# Substitutions in a nanobody against a Streptomyces phosphopantetheinyl transferase

The target was a 4'-phosphopantetheinyl transferase family protein from an unclassified Streptomyces.

Target sequence: MLISSGLEFSLSYSGDLVLIGAASGPIGVDVEPAPQLEVAEQLAKSLHPAECEEVETALPEDRPAVFARLWARKEAYLKGLGTGLGRDAAADDVRGDLPGWCLTDLPVDSGYAAALAVGSTAPSTLLLHRALPG

Starting nanobody, numbered sequentially: QVQLQESGGGLVQAGGSLRLSCAASGNISEIRALGWYRQAPGKEREFVAAILSDYFKSYADSVKGRFTISRDNAKNTVYLQMNSLKPEDTAVYYCASLYYDYWGQGTQVTVSS

Predicted structure:
């Protein structure tokens, strides 16, 4: 039994990967596979204009990975905020710093992107596990 | 291996509403991000809407404000609520995976004027 009434947690699954983050304040984590090229290009149009430009100026073979990175960062941030109803995916530019939030890319297997968002500079604990299909 | 099954299509008068469902089964890790496409007679298949999470949804300009995509994760089912339907929305609607090349068989939507 966990005795951590002061900790906040975030969980994300993708493929056989599991990402778990814990922090003393608001936290979000996300791990995503890169989508197919045509999908990455279409979905980029729903991002912040500067994020869309980053995807579109990348070489076609890189666009899925560029999109996945932005997507993982945005998901982590929105999860950490916890107020995602009505918040437009285009509203925030997650390529860089956001007021009151630290966004970090996390190393993961090729073909995936992962990110951490913490609502302060407070220490956080990350756990990446590979789950068996079951 | 993923199976996608659409339902909820039909005939409706202009201004009416329909709700499409896409039931997904198979490898659960491969059905996290789903979308809807449509193909009218004599036209290319076009994007309609996608849902990546409760926080990230995408819509084609032609349907923004009229269509809403949502998901019931417990049932692995994605919905497309279509309001204020127009004759130009007439098409076969397909559910598809955004990560992989999985497609449903399609459901016909016909909007009469």
């Amino acid at each position: 039994m966990l005795i951590s009434s002061g900790l906040e947690f975030s969980l994300s699954y993708s493929g056989d990967l599991v990402l778990i983050g814990a922090a003393s304040g608001p936290i979000g984590v996300d791990v995503e596979p890169a989508p197919q090229l045509e999908v990455a290009e279409q979905l980029a149009k729903s991002l912040h204009p500067a994020e869309c430009e980053e995807v579109e100026t990348a070489l076609p073979e890189d666009r899925p990975a560029v999109f996945a990175r932005l997507w993982a960062r945005k998901e982590a941030y929105l999860k950490g905020l916890g107020t995602g109803l009505g918040r437009d995916a285009a509203a925030d530019d997650v390529r860089g710093d956001l007021p009151g939030w630290c966004l970090t890319d996390l190393p993961v297997d090729s073909g995936y992107a992962a990110a951490l968002a913490v609502g302060s500079t407070a220490p956080s604990t990350l756990l990446l596990h590979r789950a068996l299909p079951g | 291996q993923v199976q996608l099954q659409e339902s909820g299509g039909g005939l409706v008068q202009a201004g009416g509403s329909l709700r499409l469902s896409c039931a997904a089964s198979g490898n659960i890790s491969e059905i996290r991000a789903l979308g809807w496409y449509r193909q009218a007679p004599g036209k290319e298949r076009e994007f309609v809407a996608a849902i990546l999470s409760d926080y990230f949804k995408s819509y084609a300009d032609s349907v923004k404000g009229r269509f809403t995509i949502s998901r019931d994760n417990a049932k692995n089912t994605v919905y497309l609520q279509m309001n204020s339907l127009k004759p130009e929305d007439t098409a076969v609607y397909y559910c598809a995976s955004l990560y992989y090349d999985y497609w449903g068989q399609g459901t016909q939507v016909t909007v009469s004027s």

All structures and effects described here are model predictions, untested by experiment.

## Step 1: L98→G + Y99→F

In the binder's CDR3, L98→G + Y99→F was computed to be strongly unfavorable. Leucine had rested against target V39, which glycine only grazed, while F99 kept tyrosine's contacts with target P33, P35 and W71. Lost packing may have mattered, but the substitutions' effects could not be separated.

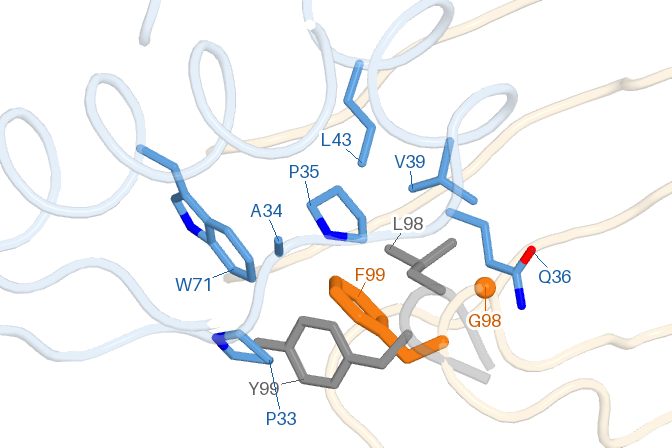
L98→G + Y99→F near target P33, P35, V39 and W71, with old side chains gray, new ones orange and target residues blue. These views use one predicted model apiece and draw its polar contacts as dashes; only those that persist from model to model count as bonds in the text.

## Step 2: L52→R

The CDR2 substitution L52→R was computed to be unfavorable, so the starting design stayed. Leucine had touched target L43, F67 and W71. Arginine kept W71, reached target E75 and formed a salt bridge with target E32, but apparently this did not repay the cost of accommodating a long, charged side chain.

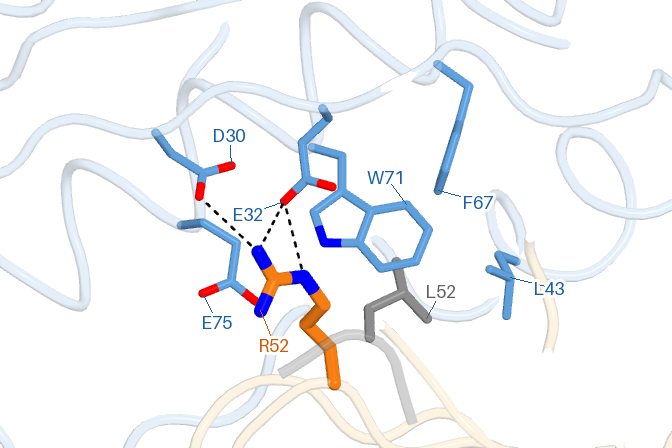
L52→R among target E32, L43, F67, W71 and E75.

## Step 3: A33→L + F56→L

Together, A33→L + F56→L were computed to be favorable and gave the best design so far. In CDR1, alanine had only brushed target W71, whereas leucine reached the hydrophobic target residues V39 and L43. In CDR2, L56 kept most of phenylalanine's neighbors, trading target A89 for L43. Either substitution could have improved the fit against these helices.

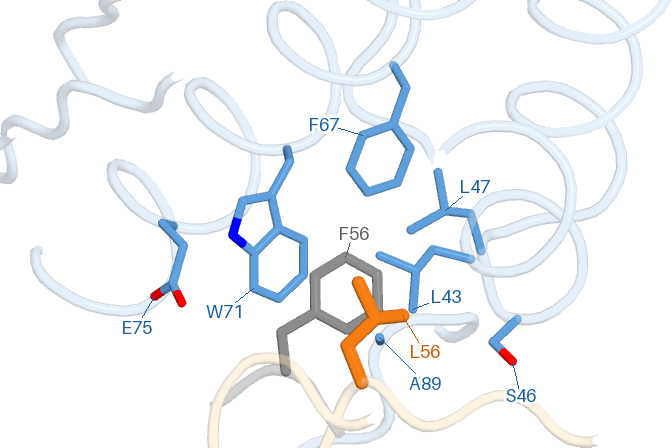
F56→L beside target L43, S46, L47, F67 and W71.

## Step 4: R32→K + K57→T

R32→K + K57→T, in CDR1 and CDR2, was computed to be favorable and was carried forward. Lysine preserved the salt bridge to target E32, and threonine preserved a backbone hydrogen bond to target S46. Binder Y55 gained contact with target L85, but the contacts otherwise explained little.

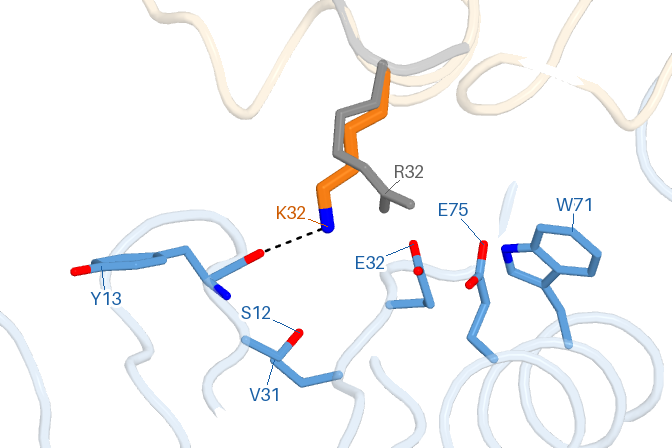
R32→K near target Y13, V31 and E32.

## Step 5: Y55→G

Removing a CDR2 side chain with Y55→G was computed to be strongly unfavorable. Tyrosine had lain against target W71, L78 and L85 and hydrogen-bonded to E75, while glycine made no lasting contact. Binder D54 also ended up near target E75, so charge repulsion may have compounded the loss.

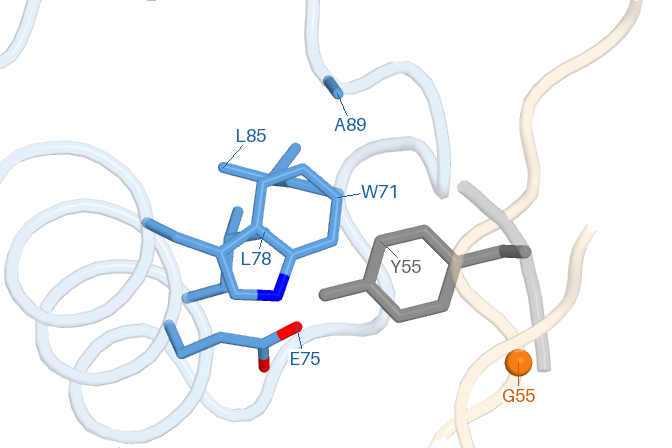
Y55→G with target W71, E75, L78 and L85.

## Step 6: Y55→T + L56→I

The neighboring CDR2 substitutions Y55→T + L56→I were computed to be highly unfavorable. Of tyrosine's partners, threonine only skimmed target W71. Isoleucine touched target W71 and A89 but gave up L43, S46, L47 and F67. Both positions lost packing, so either could have been responsible.

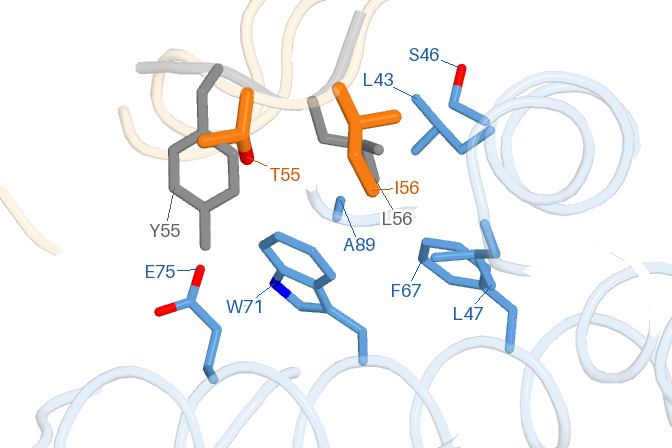
Y55→T + L56→I near target L43, F67, W71 and A89.

## Step 7: S58→R + L98→F

S58→R + L98→F was computed to be unfavorable. In CDR2, arginine lost serine's hydrogen bond to the backbone of target Q42 and brought a positive charge beside target K45, a plausible penalty. In CDR3, F98 still touched target V39 and added a backbone hydrogen bond with Q36, leaving its own effect unclear.

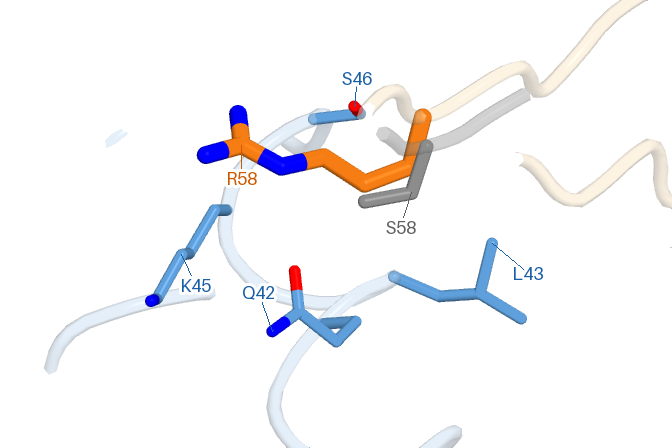
S58→R beside target Q42 and K45.

## Step 8: S29→R

In CDR1, S29→R was computed to be roughly neutral and was not kept. Contact moved from target S14 to Y13 without a new salt bridge, suggesting an even trade.

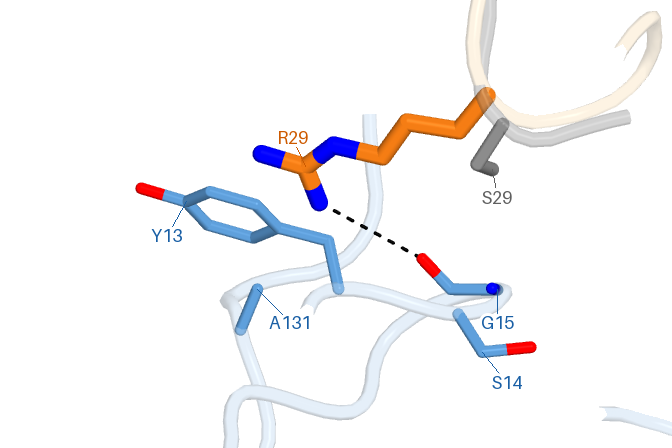
S29→R near target Y13 and S14.

## Step 9: L33→Y

Placing an aromatic ring in CDR1 with L33→Y was computed to be unfavorable. Tyrosine hydrogen-bonded to target E32 and W71 but abandoned leucine's contacts with V39 and L43, and binder Y37 lost its hold on target E38. The new polar bonds apparently did not compensate.

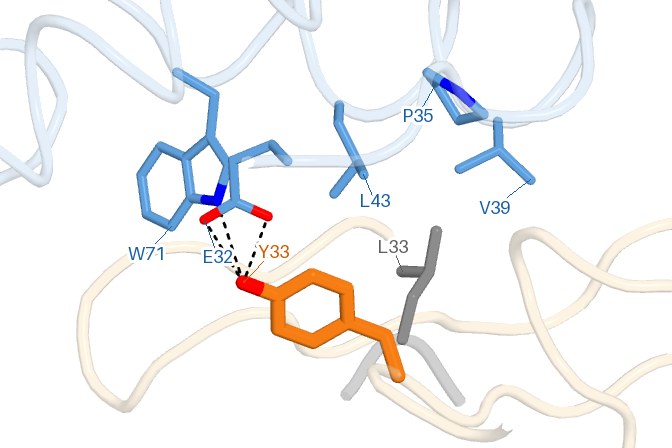
L33→Y among target E32, V39, L43 and W71.

## Step 10: L98→V

The CDR3 substitution L98→V was computed to be strongly unfavorable. Both side chains touched target V39, so the local contacts did not explain the size of the drop. Binder Y37 and D54 lost target E38 and L85, respectively, hinting that the shorter, beta-branched valine altered how the nanobody sat.

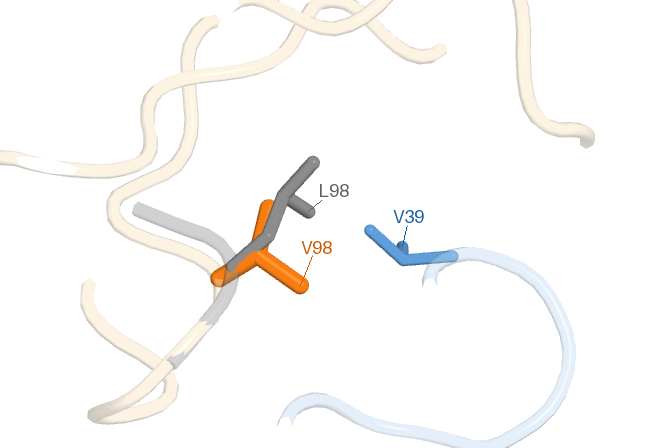
L98→V against target V39.

## Step 11: K32→R

Restoring arginine in CDR1 with K32→R was computed to be about neutral, and lysine stayed. Either residue formed the salt bridge with target E32, and arginine's added hydrogen bond to target S14 brought no clear benefit. This suggested that the gain in step 4 owed more to K57→T.

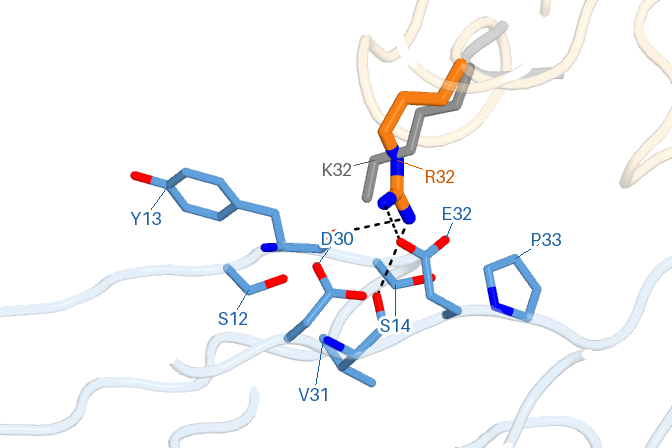
K32→R near target S14, D30 and E32.

## Step 12: Y100→W

Y100→W, in CDR3, was computed to make little difference and was left behind. A hydrogen bond to target Y112 gave way to ring contact with target P33, while binder S58 gained a hydrogen bond to target Q42. These changes may have balanced out.

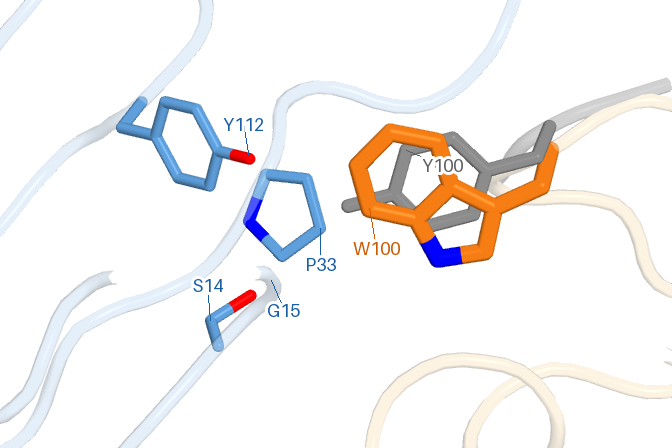
Y100→W with target P33 and Y112.

## Step 13: S53→Y + Y99→F

The pair S53→Y + Y99→F was computed to be highly unfavorable. In CDR2, tyrosine merely leaned on target E75, where serine had made a hydrogen bond. In CDR3, phenylalanine lost tyrosine's hydrogen bond to target E32. Each substitution thus deprived an acidic group of a partner, a likely cost.

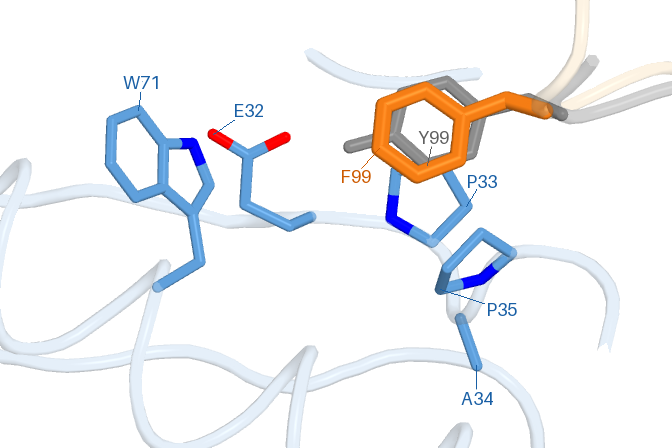
Y99→F beside target E32, P33 and P35.

## Step 14: L33→F + Y59→T

L33→F + Y59→T was computed to be strongly unfavorable. In CDR1, phenylalanine kept target L43 but lost V39, while CDR2 position 59 only grazed target Q42 before and after. Binder Y37 again lost target E38, as in step 9. A ring at binder position 33 may have been too bulky, though T59 could also have contributed.

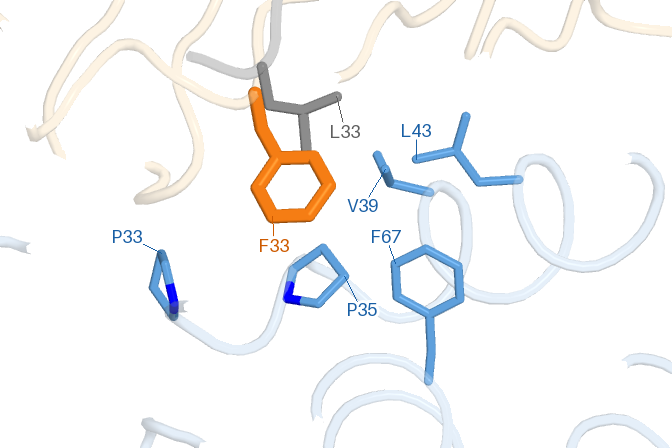
L33→F near target V39 and L43.

## Step 15: Y99→F

On its own, Y99→F in CDR3 was computed to be unfavorable. The ring still lay along target P33, A34 and P35, but the hydrogen bond to target E32 disappeared, as did binder Y55's contact with target L85. This pointed to a useful role for the hydroxyl group.

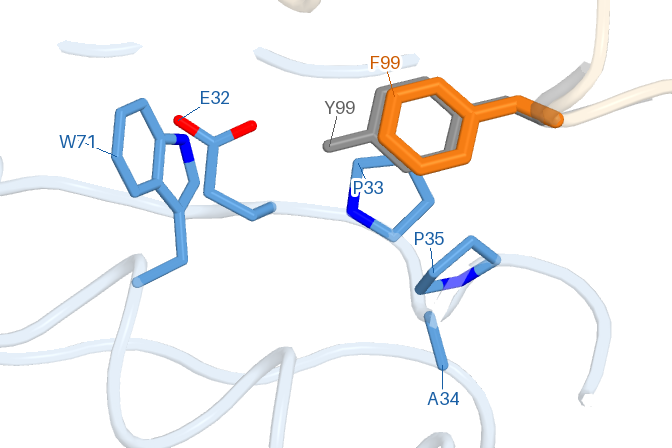
Y99→F with target E32, P33, A34 and P35.

## Step 16: L52→S

In CDR2, L52→S was computed to be favorable relative to the best design so far and was kept. Serine exchanged leucine's contacts with target L43, F67 and W71 for a hydrogen bond to E75, and the nanobody settled into a different position.

Binder K32 gained a salt bridge to target D30 and a hydrogen bond to the backbone of target V31. Binder Y37 switched from target E38 to Q42, and binder L33 lost target L43. The benefit may have come from this wider rearrangement as much as from serine's own bond.

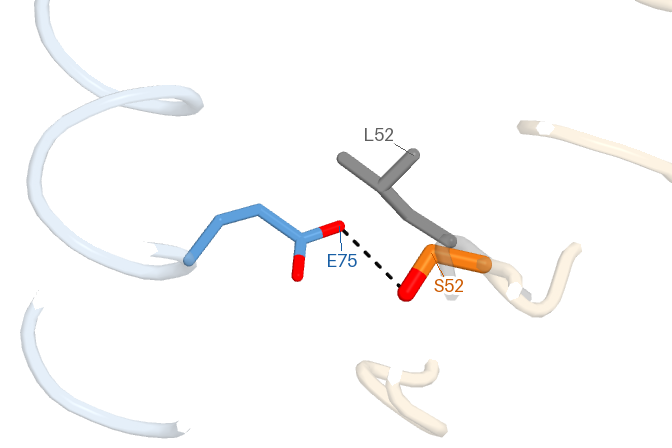
L52→S beside target E75, with the previous binder overlaid on the new pose.

## The resulting design

The overall best design carried R32→K + A33→L + L52→S + F56→L + K57→T. It was computed to be far more favorable than the start, with a confidently predicted interface.

Final sequence: QVQLQESGGGLVQAGGSLRLSCAASGNISEIKLLGWYRQAPGKEREFVAAISSDYLTSYADSVKGRFTISRDNAKNTVYLQMNSLKPEDTAVYYCASLYYDYWGQGTQVTVSS

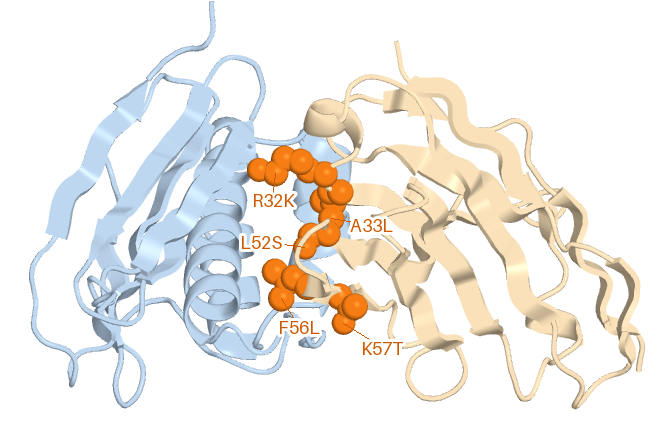
The final complex, with the target pale blue, the binder pale orange and substituted side chains as orange spheres.

## What this target wants from a binder

The predictions favored positive charge and hydroxyl groups facing the target's acidic patch. Binder K32 paired with target D30 and E32, and arginine had served about as well in the earlier pose. Binder S52 bonded to target E75, and binder Y99 to target E32.

Against the helices, they favored leucine: binder L98 on target V39 and L43, and binder L56, in the final pose, on target W71 and L78. Binder Y55 and T57 made backbone hydrogen bonds with the target loop around R87, and binder S58 bonded to target S46. The framework also took part, with Y37 and F47 against target Q42, and K64 paired with target D88.

The substitutions to avoid were all judged before the pose changed. In the binder, the predictions disfavored stripping away Y55's side chain, shortening L98, removing Y99's hydroxyl, and placing arginine at 52 or tyrosine at 33. Paired substitutions also cast doubt on phenylalanine at 33, a bulky residue at 53 and positive charge beside target K45.